The site on this bacterial tetratricopeptide repeat protein poses a problem of mixed chemistry. Its largely helical surface sets aliphatic and aromatic side chains among histidines and carboxylates, so a binder has to cover nonpolar patches while leaving polar groups either paired or in water. The binder here is a helical minibinder of 71 residues. Every structure and outcome that follows is a computed prediction, with no experimental measurement behind it.

Target sequence: MKEGDSAFEKDFFNSALKHYEYAEDLIPNPHTDWEIALHVYVALGDCYFNLENYESANYCYNRALLCPDGIGCGYVWLGLGESLYELNRLEEAKDALMRAYILEGEDIFEDEKYFDIIKEVI

Starting binder sequence: MDEELEALIIFYLAGGPEGLETPEEVERAERAINEMTPEEVVKLVVKEAMENPELQSNYKAMRRMFARILQ

A model of the two together, with the target as the first chain:
């Protein structure tokens, strides 16, 4: 049960990585000069996050921040904050999650645990 | 592929069946997506987003479209 679900999830997200990497290849270099790359890097980050590869997820979300208007996208800050939380970099996570909250409000938080760590400073 | 069908596919990916006006449009979009490879869908999404600033600025819709490519 647990083993089967984990194997299915790995295959799904590993396949997803290939498709989003294909999307990245469609974007002219440097990739981060293009608005569309923001969304590609969020998608890649989400894949790595679901694979529990939080270092790679964090890297992808930081790439998204470099894209045009990346610092204005709450989903970028959410992913960054969530990955930092899982890396036990809690002060940095609080900062990123607060930025996501300021941009999109409470509704962006699907997993309550990430919102819980910023409740004390709201 | 004609531009009308491309638009139906994009609206479907962004909003699901509720993103379209009629059941016939939903069926057309679903059939078209089912006949495409994931790479073809990715190429369409990237192309249409690059041509449409309003779509790109809709972060929720863009995130949904990318997630739905996998389905």
């Amino acid at each position: 049960m647990k083993e089967g679900d984990s194997a299915f999830e790995k295959d799904f997200f590993n396949s997803a990585l290939k498709h989003y990497e294909y999307a990245e290849d469609l974007i002219p270099n440097p990739h981060t000069d293009w608005e569309i790359a923001l969304h590609v890097y969020v998608a890649l980050g989400d894949c790595y996050f679901n694979l529990e590869n939080y270092e790679s997820a964090n890297y992808c979300y930081n790439r998204a921040l470099l894209c045009p208007d990346g610092i204005g996208c709450g989903y970028v800050w959410l992913g960054l904050g969530e990955s930092l939380y899982e890396l036990n970099r809690l002060e940095e996570a609080k900062d990123a999650l607060m930025r996501a909250y300021i941009l999109e409000g409470e509704d962006i938080f699907e997993d309550e645990k990430y919102f819980d760590i910023i409740k004390e400073v709201i | 592929m004609d531009e009308e069908l491309e638009a139906l596919i994009i609206f479907y990916l962004a909003g699901g069946p509720e993103g379209l006006e009629t059941p016939e449009e939903v069926e057309r979009a679903e059939r078209a997506i089912n006949e495409m490879t994931p790479e073809e869908v990715v190429k369409l999404v990237v192309k249409e987003a690059m041509e449409n600033p309003e779509l790109q600025s809709n972060y929720k819709a863009m995130r949904r479209m990318f997630a739905r490519i996998l389905q």

In the starting model, binder helix 3, from Pro38 to Met50, runs past the target's His19, Tyr22, Ala23 and Leu26 toward Trp34 and Ile36. Binder Gln56, in helix 4, hydrogen-bonds to target Ile36 and His39. Binder helix 5 presents Tyr59, Met62, Arg63, Phe66 and Leu70 to a surface stretching from target Tyr75 to Phe12. This design is the initial running best, and each mutant is built on the running best of the moment.

For Phe66→His, the predicted effect on binding is strongly unfavorable. The phenylalanine sits among target Tyr20, Ile36, His39, Val40 and Ala43, with its backbone hydrogen-bonded to Tyr20. With histidine, the binder cannot be placed reliably. A smaller, more polar ring is probably a poor match for these largely nonpolar surroundings.

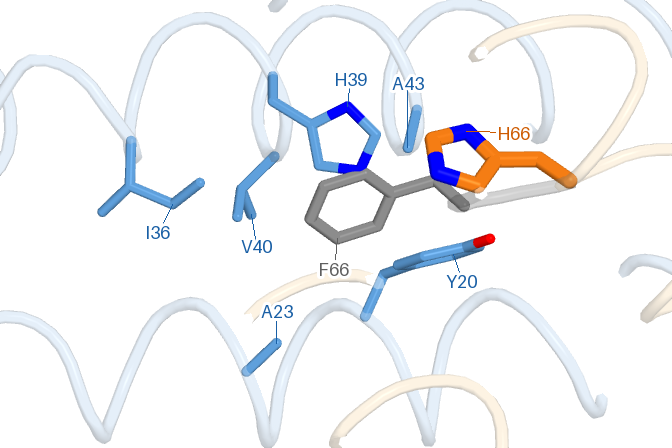
Phe66→His beside target Tyr20, Ile36, His39 and Val40, with the old side chain gray, the new one orange and the target residues blue. Each close-up shows one of several predicted models, with close polar atoms joined by dashes; the text goes by what most predictions agree on, which may be fewer bonds.

Against the target, the Arg63→Trp form is predicted to perform worse than the running best. The arginine, in helix 5, forms a salt bridge with target Asp46 and leans on Tyr75, whereas the mutant yields no dependable complex. An indole is bulky and cannot replace the positive charge, and either property could account for the loss.

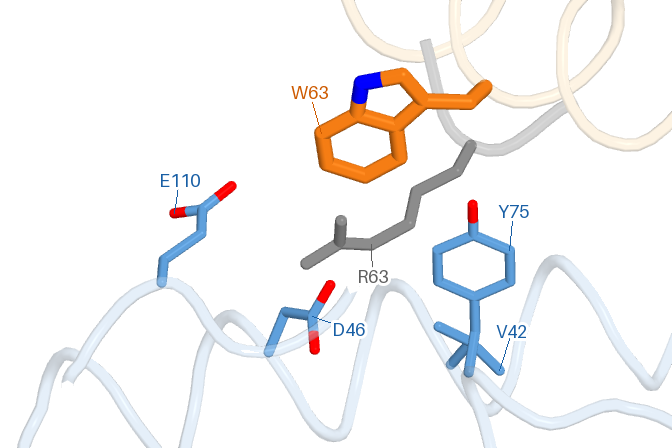
Arg63→Trp with target Val42, Asp46, Tyr75 and Glu110.

Modelling Glu39→Asp suggests much better binding to the target. Near the start of helix 3, both acids hydrogen-bond to target His19 and rest against Tyr22, so the contacts alone do not explain the gain. With one methylene fewer, aspartate may give up less freedom in making the same bond. This mutant becomes the running best, and Asp39 is carried forward.

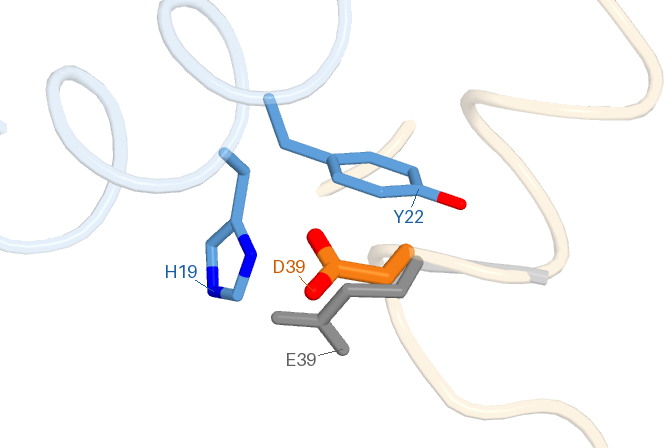
Glu39→Asp with target His19 and Tyr22.

Lys43→Ile has a strongly unfavorable computed effect on binding. The lysine, one turn further along helix 3, lies against target Leu26, while isoleucine meets target Tyr22 instead. Lysine offers a long, flexible run of methylenes, and I suspect its reach suits this spot better than a short, branched hydrophobe does.

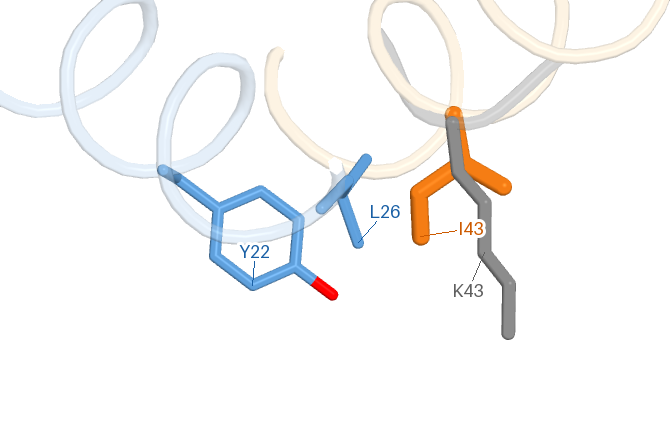
Lys43→Ile with target Tyr22 and Leu26.

The Phe66→Tyr form is expected to bind far less well than the running best. Phenylalanine here contacts target Tyr20, His39, Val40 and Ala43, and the tyrosine mutant has no well-defined placement. The only addition is a hydroxyl at the tip of the ring, which may find neither room nor a partner. Together with the histidine result, this points to a pocket that prefers a plain nonpolar ring.

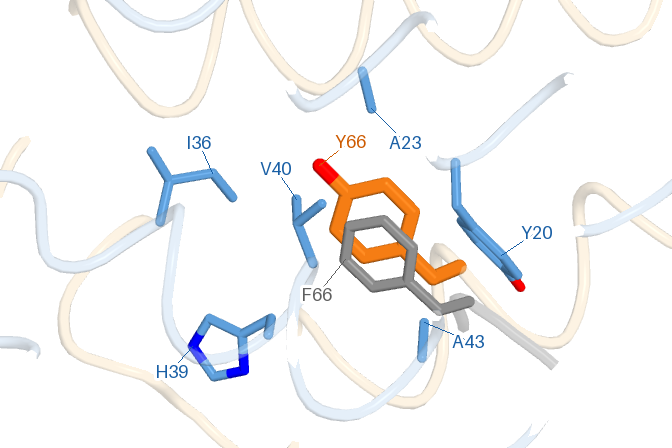
Phe66→Tyr among target Tyr20, His39, Val40 and Ala43.

The calculation for Gln56→Thr suggests essentially unchanged binding. In helix 4, glutamine hydrogen-bonds to the backbone of target Ile36. Threonine bonds to target Glu35 instead, while keeping the main-chain bond to His39 and the packing against Glu35 and Ile36. Nearby, binder Ala49 takes over from Met50 against target Ile36. One polar contact seems to stand in for another, and the running best keeps its glutamine.

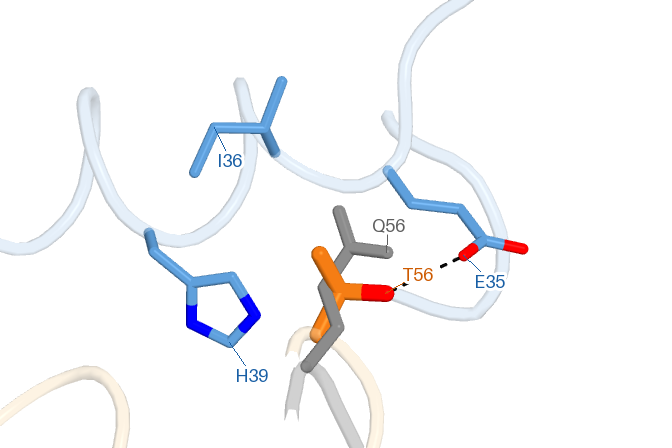
Gln56→Thr with target Glu35, Ile36 and His39.

For Met62→Phe, the modelled effect on binding is strongly unfavorable. The methionine in helix 5 rests on target His39, and the ring keeps that contact while adding Ile36. Elsewhere, binder Lys60 and Arg63 both lose touch with target Tyr75. A rigid ring may displace the helix where a flexible thioether fits, although several of the surrounding shifts also occur harmlessly with Gln56→Thr.

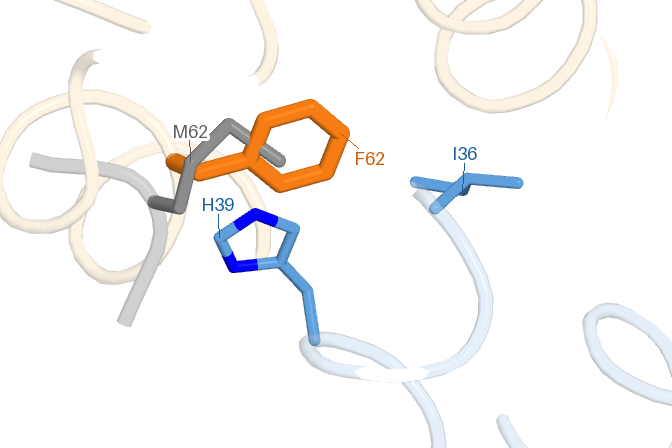
Met62→Phe with target Ile36 and His39.

Against the target, the Gln71→Met form is predicted to perform on a par with the running best. This C-terminal glutamine only grazes target Phe12, and methionine makes no persistent contact. Extra hydrophobicity presumably earns nothing where it is not buried, and the substitution is not kept.

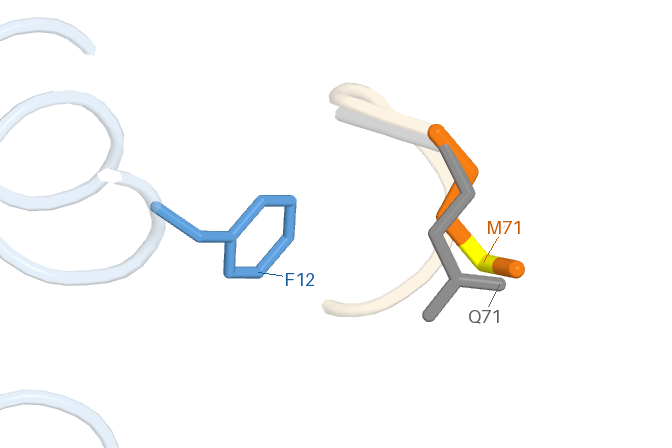
Gln71→Met with target Phe12.

Modelling Ala67→Lys together with Leu70→Ala suggests better binding. Both lie toward the end of helix 5. Position 67 only brushes target Tyr20 with either side chain, while alanine at 70 retains the leucine's contacts with target Phe12 and Ala16 and gives up His19. A smaller residue may let the helix settle, or the lysine may complement an acidic target, but the two effects cannot be separated. Both substitutions join Asp39 in the new running best.

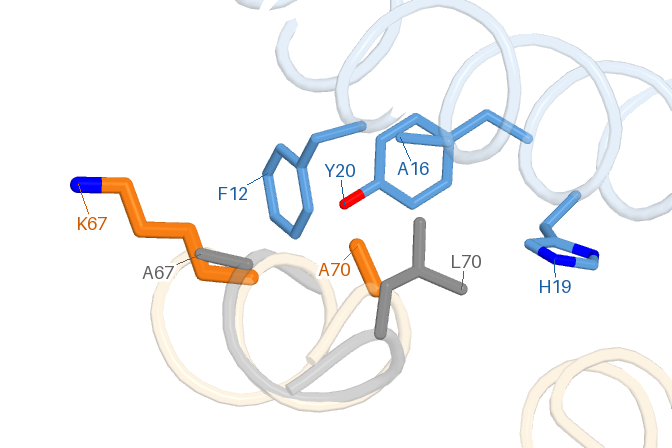
Ala67→Lys and Leu70→Ala with target Phe12, Ala16, His19 and Tyr20.

The pair Lys43→Phe and Val46→His has a strongly unfavorable predicted effect on binding. Both original helix 3 residues lie against target Leu26. In the mutant the binder sits differently, with its Phe43 just reaching target His19 and its His46 against target His19 and Tyr20. Two rings probably fit poorly where aliphatic chains covered the leucine, though neither can be blamed alone.

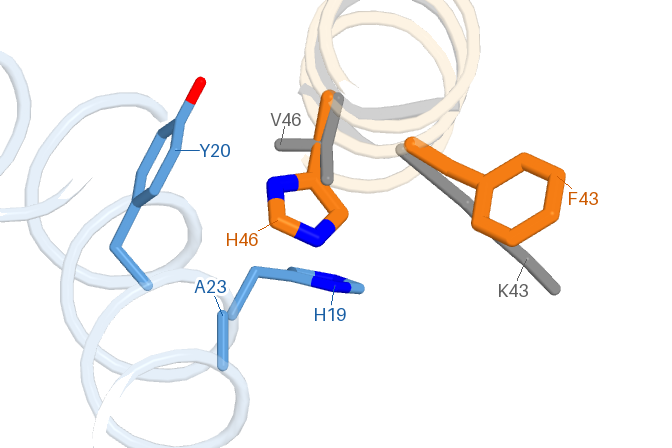
Lys43→Phe and Val46→His with target His19, Tyr20 and Ala23, the old binder superposed on the new pose.

The form carrying Gln56→Gly and Gln71→Met is computed to bind less well than the running best. Glycine keeps the main-chain bond to target His39 but has no side chain to bond with Ile36, and residue 71 still only skims target Phe12. Helix 3 gains some contacts, while helix 5 loses some with target Tyr75, Ala43 and Ala16. Since Gln71→Met alone is neutral in the earlier background, glycine is the likelier cause, perhaps by loosening helix 4.

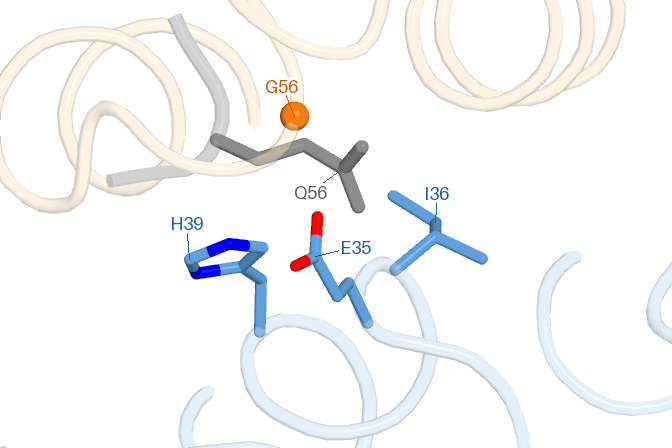
Gln56→Gly with target Glu35, Ile36 and His39.

The calculation for Gln56→Tyr with Tyr59→Asp suggests poorer binding. Tyrosine at 56 loses both hydrogen bonds and makes only glancing contact with target His39. At 59, early in helix 5, aspartate keeps target His39 and Cys73 but loses Leu38 and Tyr75. Either the missing bonds or a carboxylate on a fairly nonpolar patch could be responsible.

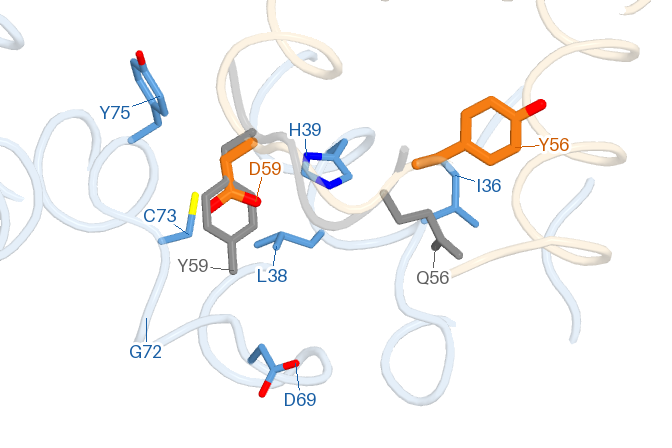
Gln56→Tyr and Tyr59→Asp with target Ile36, Leu38, His39, Cys73 and Tyr75.

For Val42→Phe with Ala49→Met, the expected effect on binding is strongly unfavorable. On helix 3, the valine nestles among target His19, Tyr22 and Ala23, while the alanine scarcely reaches Ile36. The mutant gives no trustworthy arrangement to inspect. Crowding at the already enclosed position 42 is plausible, but both side chains grow at once.

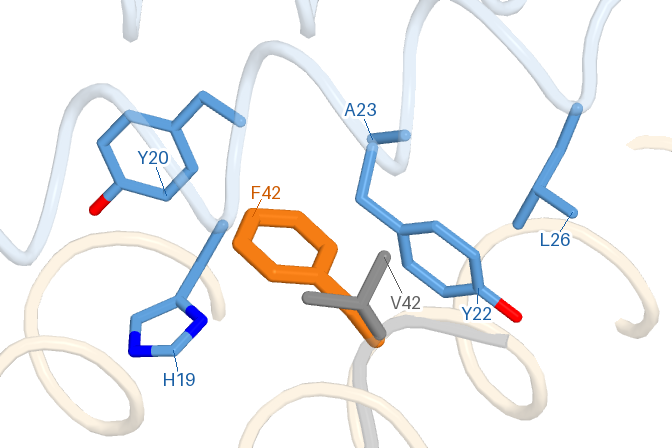
Val42→Phe with target His19, Tyr22 and Ala23, the mutant superposed on the earlier design's pose.

The Lys43→Ile form, now in the background containing Lys67 and Ala70, is predicted to perform far worse than the running best. Once more the side chain trades target Leu26 for Tyr22. Seeing the same exchange and penalty in two backgrounds strengthens the inference that lysine's shape, or possibly its charge, matters here.

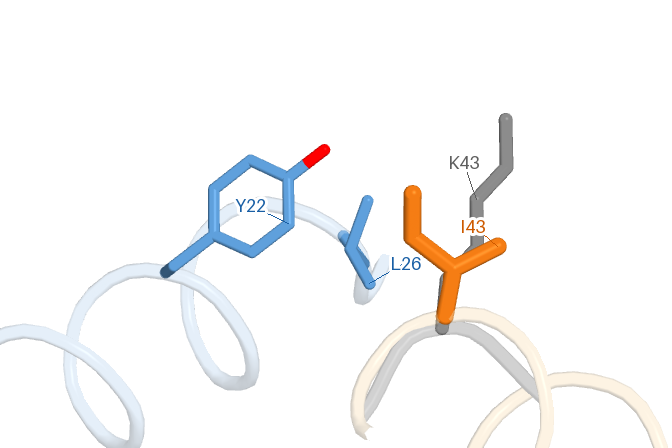
Lys43→Ile beside target Tyr22 and Leu26.

Modelling Tyr59→Leu with Met62→Gln suggests much poorer binding. Both original helix 5 residues touch target His39, and the tyrosine also covers Leu38, Cys73 and Tyr75. The mutant's position on the target is uncertain. Shrinking one side chain while making its neighbor polar may weaken the packing around that histidine, with the share of each unknown.

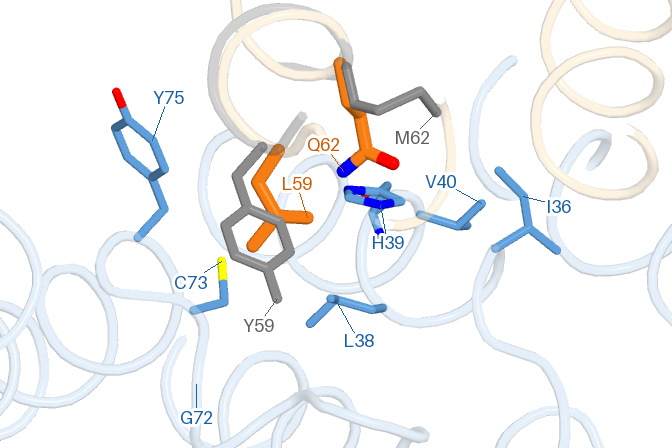
Tyr59→Leu and Met62→Gln with target Leu38, His39, Cys73 and Tyr75, the mutant superposed on the earlier design's pose.

For Tyr59→Pro, the predicted effect on binding is roughly nil. Proline retains target His39, Cys73 and Tyr75 and loses Leu38, while binder Ala49 picks up target Ile36. Proline is often tolerated near the start of a helix, and its compact ring apparently covers enough of this patch without being aromatic. The running best keeps Tyr59.

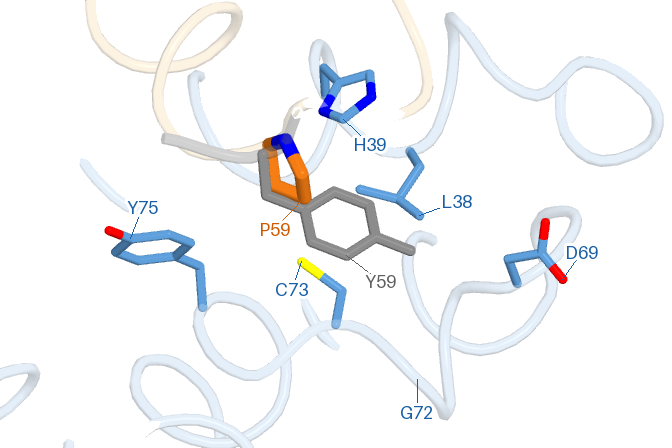
Tyr59→Pro with target Leu38, His39, Cys73 and Tyr75.

Against the target, the form with Tyr59→Lys and Ala70→Trp is computed to perform far worse than the running best. The lysine loses target Leu38 and Tyr75 but forms a salt bridge with Asp69. The tryptophan adds packing against target His19 and Tyr20 and a hydrogen bond to the latter, and binder Lys67 pairs with target Glu110. Binder Val42, however, loses target His19 and Tyr22. The indole may be crowding helix 3, and exposed salt bridges often repay little, but neither substitution is tested alone.

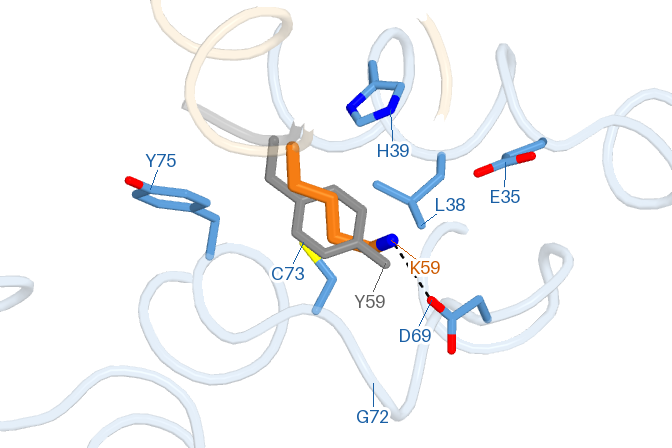
Tyr59→Lys with target Leu38, His39, Asp69, Cys73 and Tyr75.

The calculation for Gln56→Val with Phe66→Tyr suggests much poorer binding. The binder adopts a different orientation, in which valine touches target His39 without either of glutamine's hydrogen bonds. The tyrosine leaves the phenylalanine's pocket for target Phe12, Phe13 and Asp46, and hydrogen-bonds to Tyr20. Phe66→Tyr is heavily penalized on its own, so it may be enough to explain this result.

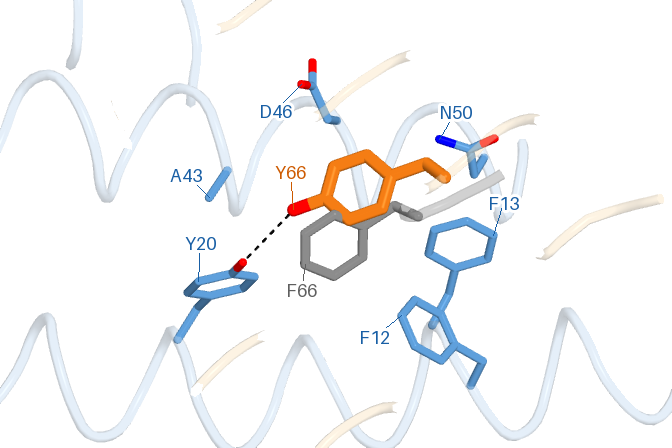
Phe66→Tyr with target Phe12, Phe13, Tyr20 and Asp46, the old binder superposed on the new pose.

Pro38→Ile combined with Asp39→Thr has a strongly unfavorable predicted effect on binding. At the start of helix 3, the proline rests on target His19, and the aspartate hydrogen-bonds to it while touching Tyr22. No reliable complex emerges for the mutant. Proline and an acid both suit a helix N terminus, so replacing them may disturb the local structure as well as the histidine contact.

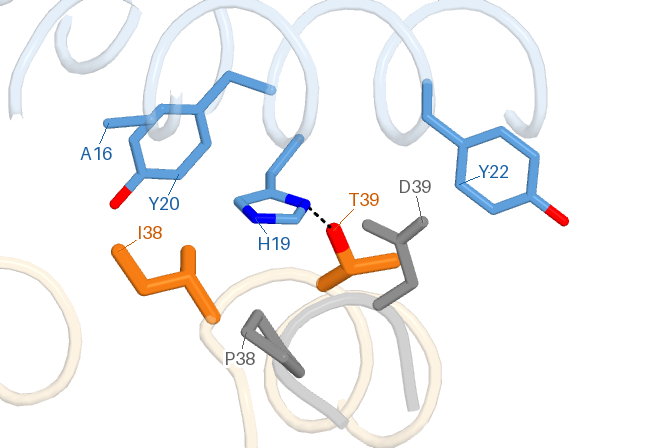
Pro38→Ile and Asp39→Thr with target Ala16, His19, Tyr20 and Tyr22.

The best design overall carries Glu39→Asp, Ala67→Lys and Leu70→Ala. It is predicted to bind far better than the starting design, and its interface is modelled with confidence.

Final binder sequence: MDEELEALIIFYLAGGPEGLETPEEVERAERAINEMTPDEVVKLVVKEAMENPELQSNYKAMRRMFKRIAQ

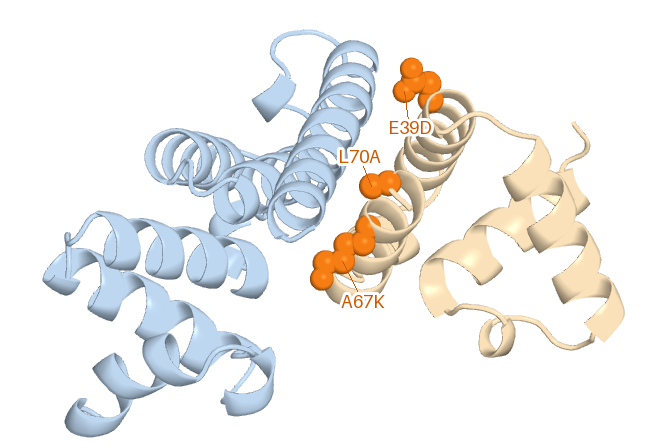
The whole final complex, with the target pale blue, the binder pale orange and the side chains that differ from the start as orange spheres.

The predictions favor a binder that lays two closely fitted helices on this target and secures them with a few polar contacts. On helix 3, that means a short acid at 39 bonded to target His19, with Pro38 beside it. It also means lysine at 43 reaching target Leu26, and compact valines at 42 and 46, although the evidence for the proline and valines comes only from double mutants. Binder Met50 covers target Trp34 and Ile36 but is never varied. At 56, in helix 4, a hydrogen-bonding side chain appears preferred, and glutamine or threonine serves.

On helix 5, the models favor phenylalanine at 66 in the pocket between target Tyr20 and Val40, flexible methionine at 62 against target His39, and arginine at 63 paired with target Asp46. Position 59 accepts tyrosine or proline, lysine at 67 and alanine at 70 are favored as a pair, and position 71 seems to matter little. They disfavor a polar ring at 66, isoleucine at 43, and aromatic bulk at 62 or 63, and probably at 42, 46 and 70 as well. Added contacts are a poor guide by themselves here, since mutants that gain them while disturbing existing packing can be predicted to bind far worse.